Student: The target is a spore coat protein from a Syntrophomonadaceae bacterium.

Its sequence: MKKLTPAEMLQLRELIQMEANALAMARVTHHVIQDPEFKSLSDAGIKAMENRVREMQMFINDHDLIPRGVQ

The starting nanobody, numbered sequentially like the target: QVQLVESGGGVVQTGDSLMLSCTVSGHTFSIYAMGWFRQTPRKQREFVAAIVRSSGATIYGNSVKGRFTVSRDNAKNMVYLRMNSLKPEDTAVYFCAVALSFSLEVFYEEGYDYWGQGTQVTVSS

Computed backbone of the complex, before any changes:
């Protein structure tokens, strides 16, 4: 299993924050979709994004707890 | 499935800028991230940059951060790499790549599912 460098971990945190922001926007947009097929695709995309954000945040939290020096 | 074609490679001078393009076609709705790698002879592919298709979030390899910018145009299914302040050590074949799902290997070639054929960039001193 590959271990991320501190620089890679920082970039991953920034990426996760941007994904969380995009998820919030997607949820707002979802409520105005009228086309049932498009709404179904939107819902599936939101669920996939929710799962990814959750997994990435859990990894970051576990990694922070283990390598914490000055936090 | 997904097909990738790079363009924009060539021969330039140290300090020049160059922009690479990658046309992404096929079933693009399941793409998580689009990225760039580079390879010199006798070396493994080195991660250069990637962008998350939906959010636009970007990540960079340490050797190019601050000089290169990855971007995308989802309406045209294009991903771009703008390379500034080019150095001879940037000489390589540049590959466009697509990841269908997130993994911690997003910084490594193992995290990517589809690849282009590559475009040569040569930076003269």
């Amino acid at each position: 299993m590959k271990k991320l460098t501190p620089a890679e971990m920082l970039q991953l945190r920034e990426l996760i924050q941007m994904e969380a922001n995009a998820l919030a926007m997607a949820r707002v947009t979802h409520h105005v979709i009228q086309d049932p097929e498009f709404k179904s695709l939107s819902d599936a995309g939101i669920k996939a994004m929710e799962n990814r954000v959750r997994e990435m945040q859990m990894f970051i939290n576990d990694h922070d707890l283990i390598p914490r020096g000055v936090q | 499935q997904v097909q990738l074609v790079e363009s924009g490679g060539g021969v330039v001078q140290t300090g020049d800028s160059l922009m690479l393009s990658c046309t992404v076609s096929g079933h693009t709705f399941s793409i998580y991230a689009m990225g760039w790698f580079r390879q010199t002879p006798r070396k493994q592919r080195e991660f250069v940059a990637a962008i998350v298709r939906s959010s636009g979030a970007t990540i960079y390899g340490n050797s190019v951060k601050g000089r290169f910018t990855v971007s995308r145009d989802n309406a045209k299914n294009m991903v771009y790499l703008r390379m500034n302040s080019l150095k001879p050590e940037d000489t390589a074949v540049y590959f466009c790549a697509v990841a269908l799902s997130f993994s911690l290997e997003v910084f490594y070639e193992e995290g990517y599912d589809y690849w282009g054929q590559g475009t040569q960039v040569t930076v003269s001193s």

Tutor: Every structure and binding outcome we discuss is computed rather than measured.

Student: The first round changes binder Glu110 to Pro, in CDR3. What happens?

Tutor: The starting design cannot be placed reliably on the target, so its contacts are unknown. Predicted binding is about the same with proline, and the placement stays uncertain. The replacement is not kept.

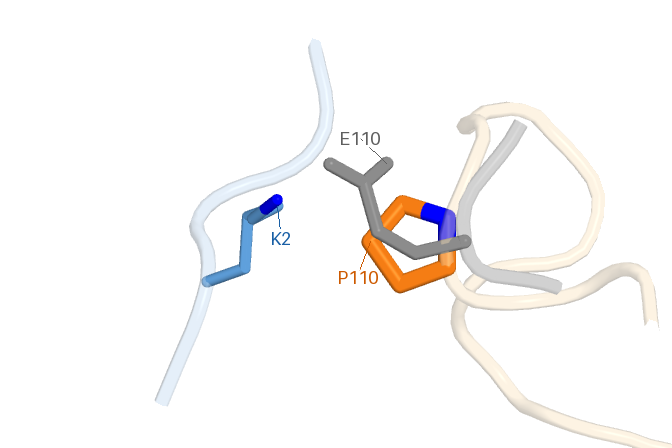
Binder Glu110 to Pro near target Lys2, with the old side chain gray, the new one orange and target residues blue. Throughout, dashed lines are the polar contacts of just the one model drawn; some don't hold up in repeat predictions, and the text doesn't count them.

Student: What about binder Tyr108 to Pro together with Glu110 to Phe, both in CDR3?

Tutor: The pair is computed to be unfavorable and is dropped. Proline restricts the backbone and phenylalanine removes a charge, but without a dependable pose or separate tests, neither can take the blame.

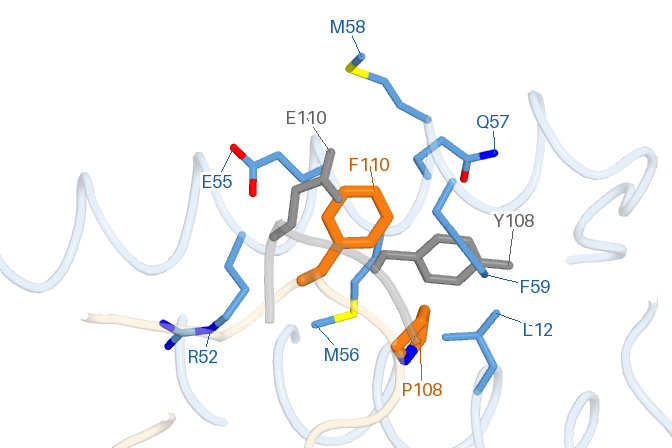
Binder Tyr108 to Pro and Glu110 to Phe, with the old binder overlaid on the new pose, near target residues including Arg52, Met56 and Phe59.

Student: And binder Tyr32 to Val in CDR1, with Phe107 to Leu in CDR3?

Tutor: Predicted binding is weaker, so both are discarded. Two aromatic rings give way to smaller side chains, which might cost packing surface, though the pose is too uncertain to show that.

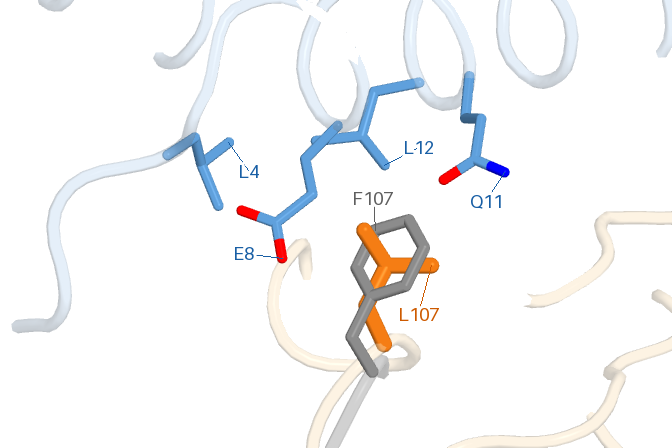
Binder Phe107 to Leu with target Leu4, Glu8, Gln11 and Leu12.

Student: How does binder Ala33 to Leu, in CDR1, fare?

Tutor: It is computed to be roughly neutral. The extra bulk does not settle the binder's position, and the starting sequence remains the best design so far.

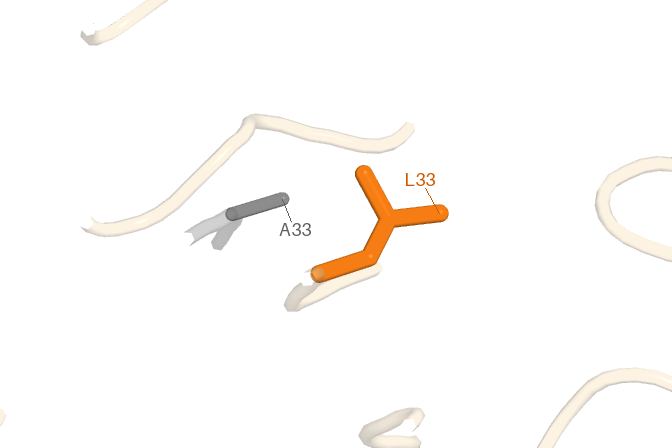
Binder Ala33 to Leu, with no target residue near enough to draw.

Student: In CDR2, what does binder Val52 to Lys do?

Tutor: It is predicted to diminish binding, so valine stays. A long, positively charged side chain may fit poorly in place of a compact one, but there are no trustworthy contacts to check.

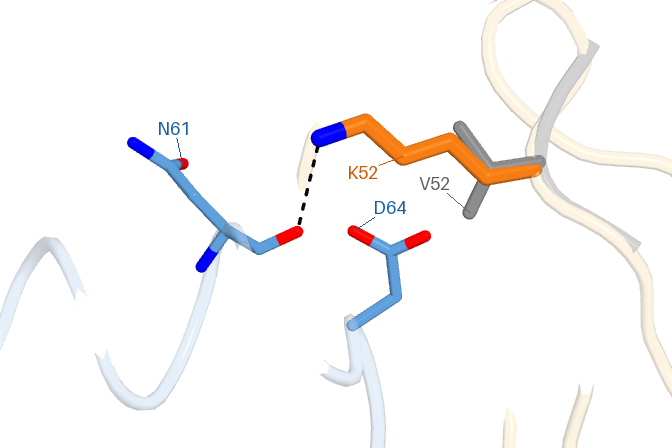
Binder Val52 to Lys, with the old binder overlaid on the new pose, near target Asn61 and Asp64.

Student: Suppose the binder's CDR2 takes both Ser54 to Val and Ala57 to Tyr?

Tutor: Predicted binding hardly changes. Both side chains grow, yet the complex remains ill defined, and neither replacement goes forward.

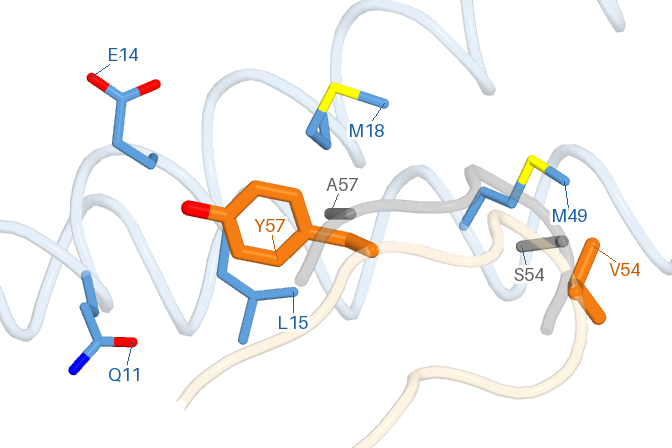
Binder Ser54 to Val and Ala57 to Tyr with target Gln11, Glu14, Leu15, Met18 and Met49.

Student: What comes of binder Phe102 to Ser, in CDR3?

Tutor: That is computed to be unfavorable, and phenylalanine stays. Trading a large ring for a small polar group may remove useful hydrophobic surface, although the pose remains unresolved.

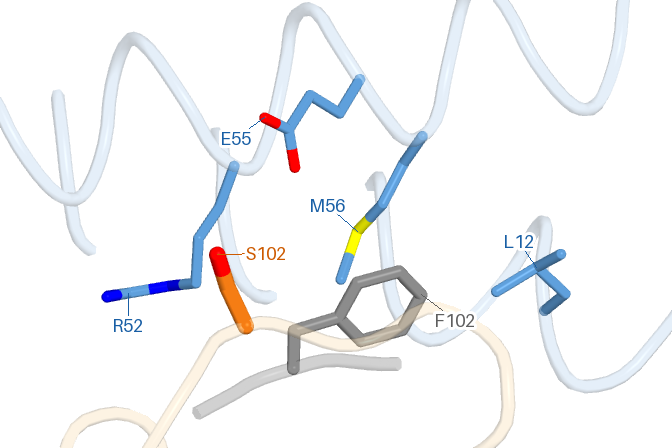
Binder Phe102 to Ser with target Leu12, Arg52, Glu55 and Met56.

Student: And binder Ile59 to Asp, in CDR2?

Tutor: Predicted binding is weaker, so it is set aside. If this position becomes buried on binding, stripping water from aspartate would be costly. With no reliable placement, that is only an inference.

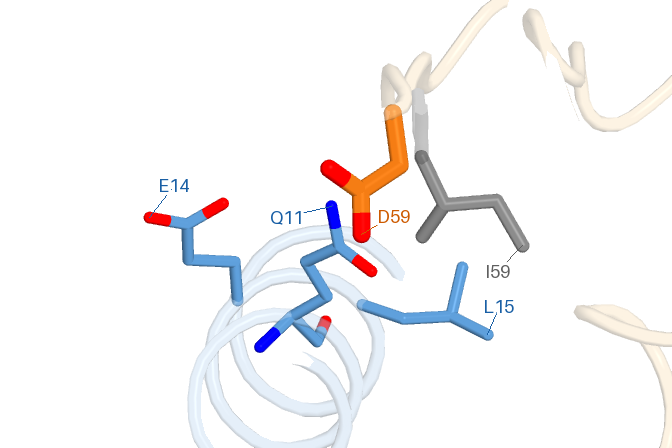
Binder Ile59 to Asp with target Gln11, Glu14 and Leu15.

Student: What is the effect of binder Leu104 to Pro, in CDR3?

Tutor: It leaves predicted binding essentially level and the pose unsettled. The leucine may contribute little, but it stays for now.

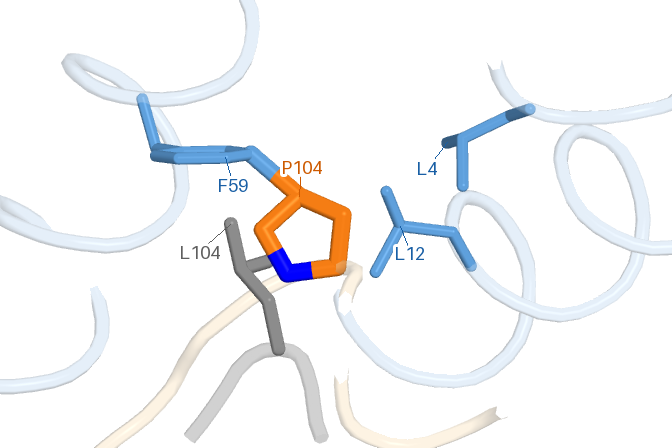
Binder Leu104 to Pro with target Leu4, Leu12 and Phe59.

Student: How about binder Phe107 to Ser, in the same loop?

Tutor: This replacement is predicted to diminish binding and is not kept. Contacts are still unknown, but position 107 changes alone here, which suggests that its large nonpolar side chain matters.

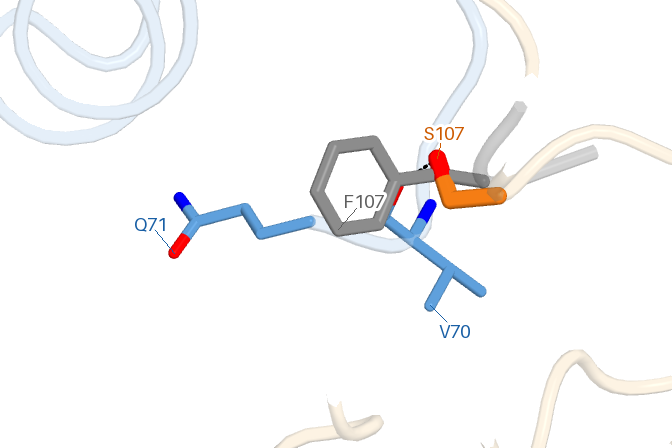
Binder Phe107 to Ser, with the old binder overlaid on the new pose, near target Val70 and Gln71.

Student: What if binder Tyr32 to Asp is paired with Phe107 to Lys?

Tutor: Together they are computed to be unfavorable, again without a clear pose. Losing the rings is a plausible cause, though the new charges could also matter. The starting sequence is still the best design so far.

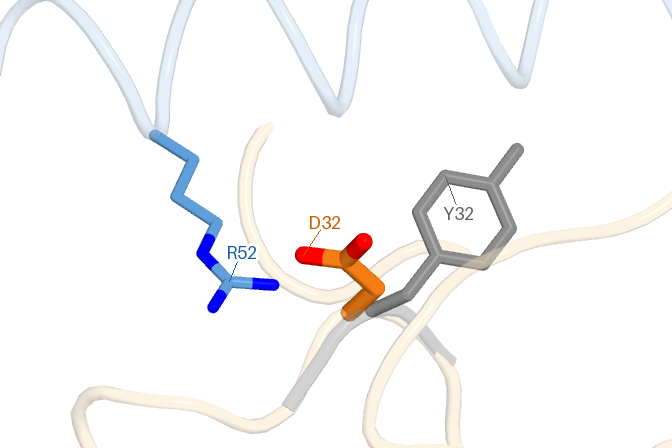
Binder Tyr32 to Asp, with the old binder overlaid on the new pose, near target Arg52.

Student: The next round changes binder Tyr108 to Arg, in CDR3. How does it fare?

Tutor: The tyrosine's partners are unknown. With arginine, predicted binding is stronger, making this the best design so far. A defined pose emerges, in which binder Arg108 forms a salt bridge with target Glu8 and a hydrogen bond to the backbone of target Lys3. Arginine's positive tip can engage both a carboxylate and a backbone carbonyl, which probably helps locate the loop near the target's N-terminus.

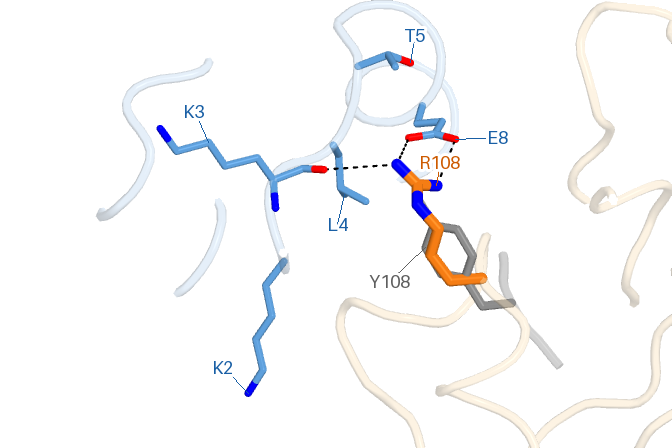
Binder Tyr108 to Arg with target Lys2, Lys3, Leu4, Thr5 and Glu8.

Student: Building on that, what does binder Ser54 to Ala do?

Tutor: This CDR2 serine only grazes target Arg52. The replacement is computed to be about neutral and is not kept. Alanine has no lasting contact, while binder Leu104 gains packing against target His63 and binder Phe107 loses it against target Leu4. The hydroxyl seems to add little in this arrangement.

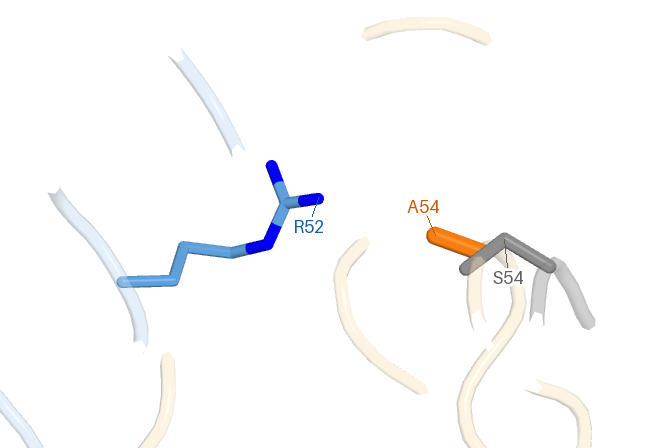
Binder Ser54 to Ala with target Arg52.

Student: And binder Leu104 to Gly?

Tutor: The leucine rests against target Phe59. Predicted binding is much the same without it, so the best design so far is unchanged. Glycine just brushes target Leu4 and Phe59, and binder Phe107 loses its contact with target Leu4. As with proline earlier, the leucine side chain appears dispensable.

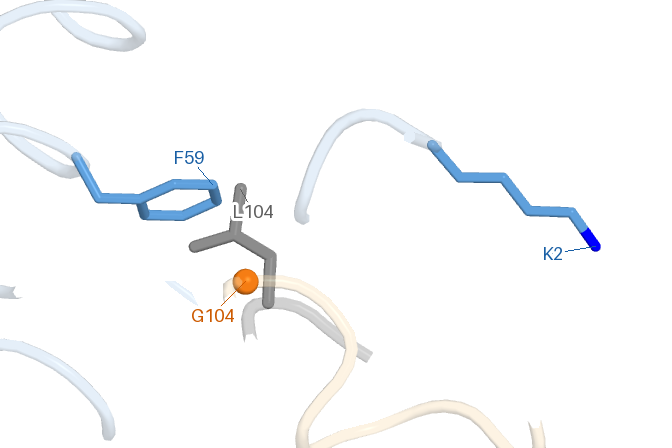
Binder Leu104 to Gly with target Lys2 and Phe59.

Student: What about binder Val52 to Thr combined with Leu104 to Gly?

Tutor: Beforehand, the valine lies against target Leu15 and the leucine against target Phe59. The pair is predicted to boost binding greatly, and both replacements are carried forward.

Binder Thr52 keeps the Leu15 contact and also touches and hydrogen bonds to target Glu19. Binder Ser54 and the backbone of binder Ser55 gain hydrogen bonds to that glutamate too, and Ser55 settles against target Met18. Gly104 has only glancing contacts, binder Phe107 leaves target Leu4, and binder Arg108 loses its salt bridge.

Threonine is shaped like valine but carries a hydroxyl, so it plausibly suits a spot where a leucine adjoins a carboxylate, whereas the earlier lysine may be too long. Since the glycine alone changes little, threonine is the likelier driver, though the two may cooperate.

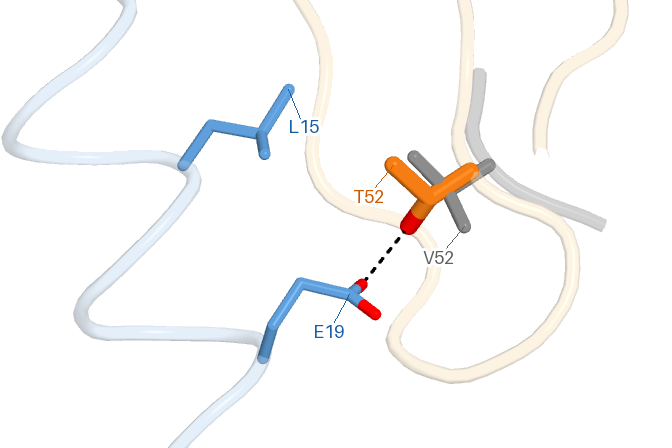
Binder Val52 to Thr with target Leu15 and Glu19.

Student: Binder Ala33 to Leu now comes up on this background. What happens?

Tutor: The alanine has no persistent contact with the target. This time the replacement is computed to be favorable, and it joins the best design so far. Leucine makes no stable target contact either, but binder Phe107 regains target Leu4 while binder Phe102 loses target Leu12. Direct contacts do not explain the gain; perhaps leucine supports the neighboring loops. Its earlier neutral result shows how much a replacement can depend on the surrounding sequence.

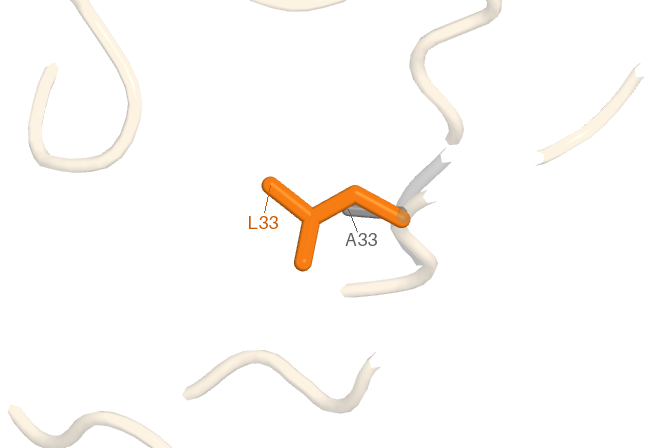
Binder Ala33 to Leu, with no target residue within drawing range.

Student: What does binder Arg108 to Tyr, restoring the original residue, do?

Tutor: At this point the arginine lies against target Lys2. Predicted binding is weaker with tyrosine, so arginine stays. Tyrosine touches the same lysine, leaving the difference unexplained by contacts. Longer-range attraction between arginine and target Glu8 is one possibility, even without the salt bridge.

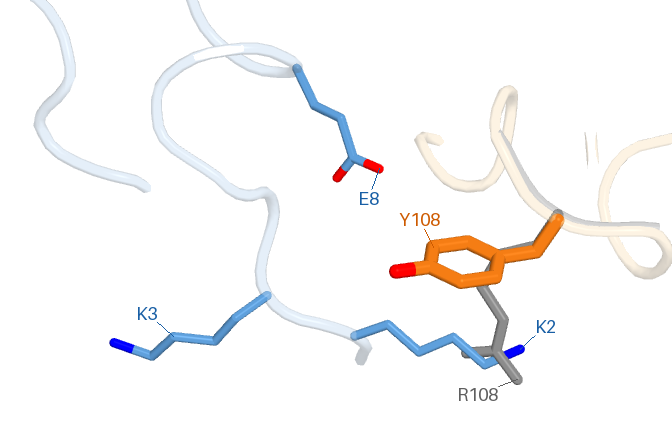
Binder Arg108 to Tyr with target Lys2, Lys3 and Glu8.

Student: And binder Ser55 to Arg, in CDR2?

Tutor: The serine sits against target Met18 and Glu19, hydrogen bonding to the glutamate through both backbone and side chain. The replacement is predicted to diminish binding and is dropped. Arginine instead reaches target Asn21 and Ala22, and binder Thr52 also loses its hold on Glu19. Binder Phe102 gains contacts with target Leu12 and Arg52, apparently too little to compensate. Although its charge complements glutamate, arginine is probably too large for this compact hydrogen-bond network.

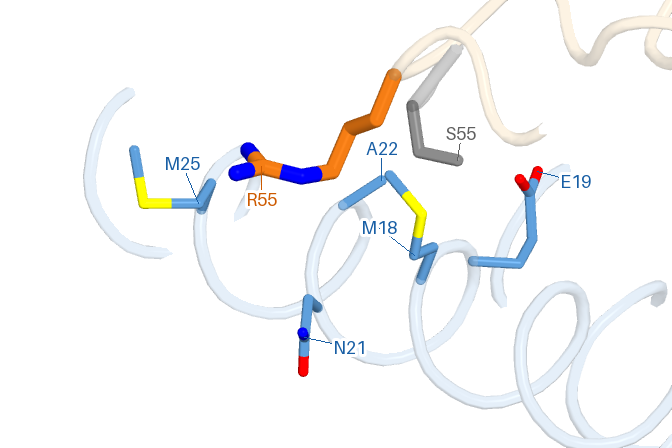
Binder Ser55 to Arg with target Met18, Glu19, Asn21, Ala22 and Met25.

Student: How about binder Phe102 to Ser with Glu105 to Asp, both in CDR3?

Tutor: The phenylalanine nestles against target Glu55, Met56 and Phe59, and the glutamate touches target Met1. Predicted binding is far weaker, and neither replacement is kept. Binder Ser102 contacts target Arg52 and hydrogen bonds to target Glu55, binder Asp105 meets target Phe59, and binder Arg108 ends up near the like charge of target Lys2. The new hydrogen bond probably cannot repay the lost hydrophobic packing. That fits the earlier result for Phe102 to Ser alone, though the aspartate may share the blame.

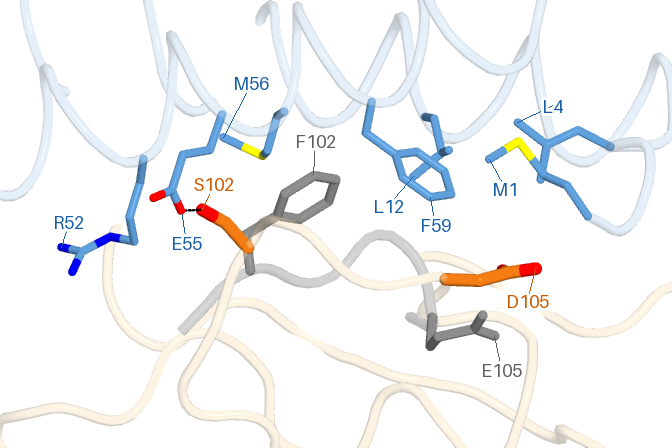
Binder Phe102 to Ser and Glu105 to Asp with target residues including Met1, Arg52, Glu55, Met56 and Phe59.

Student: Which design comes out best overall?

Tutor: The one carrying Ala33 to Leu, Val52 to Thr, Leu104 to Gly and Tyr108 to Arg. Its predicted binding is far stronger than the starting design's, and its interface is modelled with moderate confidence.

Its sequence: QVQLVESGGGVVQTGDSLMLSCTVSGHTFSIYLMGWFRQTPRKQREFVAAITRSSGATIYGNSVKGRFTVSRDNAKNMVYLRMNSLKPEDTAVYFCAVALSFSGEVFREEGYDYWGQGTQVTVSS

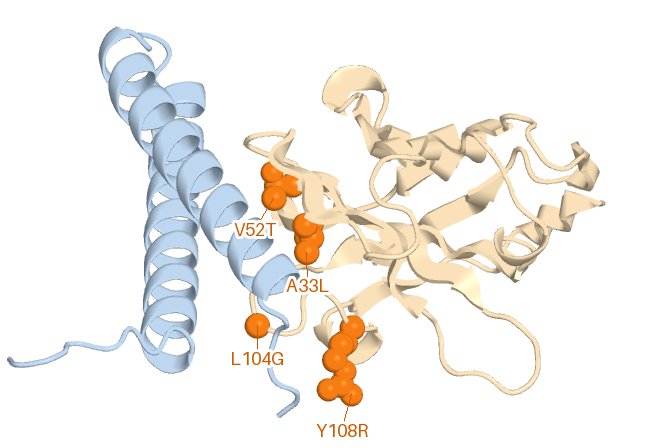
The whole final complex, with the target pale blue, the binder pale orange and side chains that differ from the start as orange spheres.

Student: So what does this target want from a binder?

Tutor: The predictions favor small hydroxyl-bearing residues at binder positions 52, 54 and 55, all hydrogen bonding to target Glu19. Beside them, nonpolar binder Ala57 and Ile59 cover target Leu15, and the backbone of framework Tyr60 bonds to target Gln11.

They also favor keeping the binder's aromatic rings: Tyr32 against target Arg52 and Met56, Phe102 against target Glu55, Met56 and Phe59, and Phe107 against target Leu4, Glu8 and Gln11. The case for Tyr32 is less direct, since it never changes alone. Arginine is preferred over tyrosine at binder position 108, leucine at 33 helps once the other replacements are present, and 104 needs no side chain.

On the binder, the predictions argue against long, positively charged residues at 52 or 55, aspartate at 59, and small polar residues in place of the rings at 102 and 107.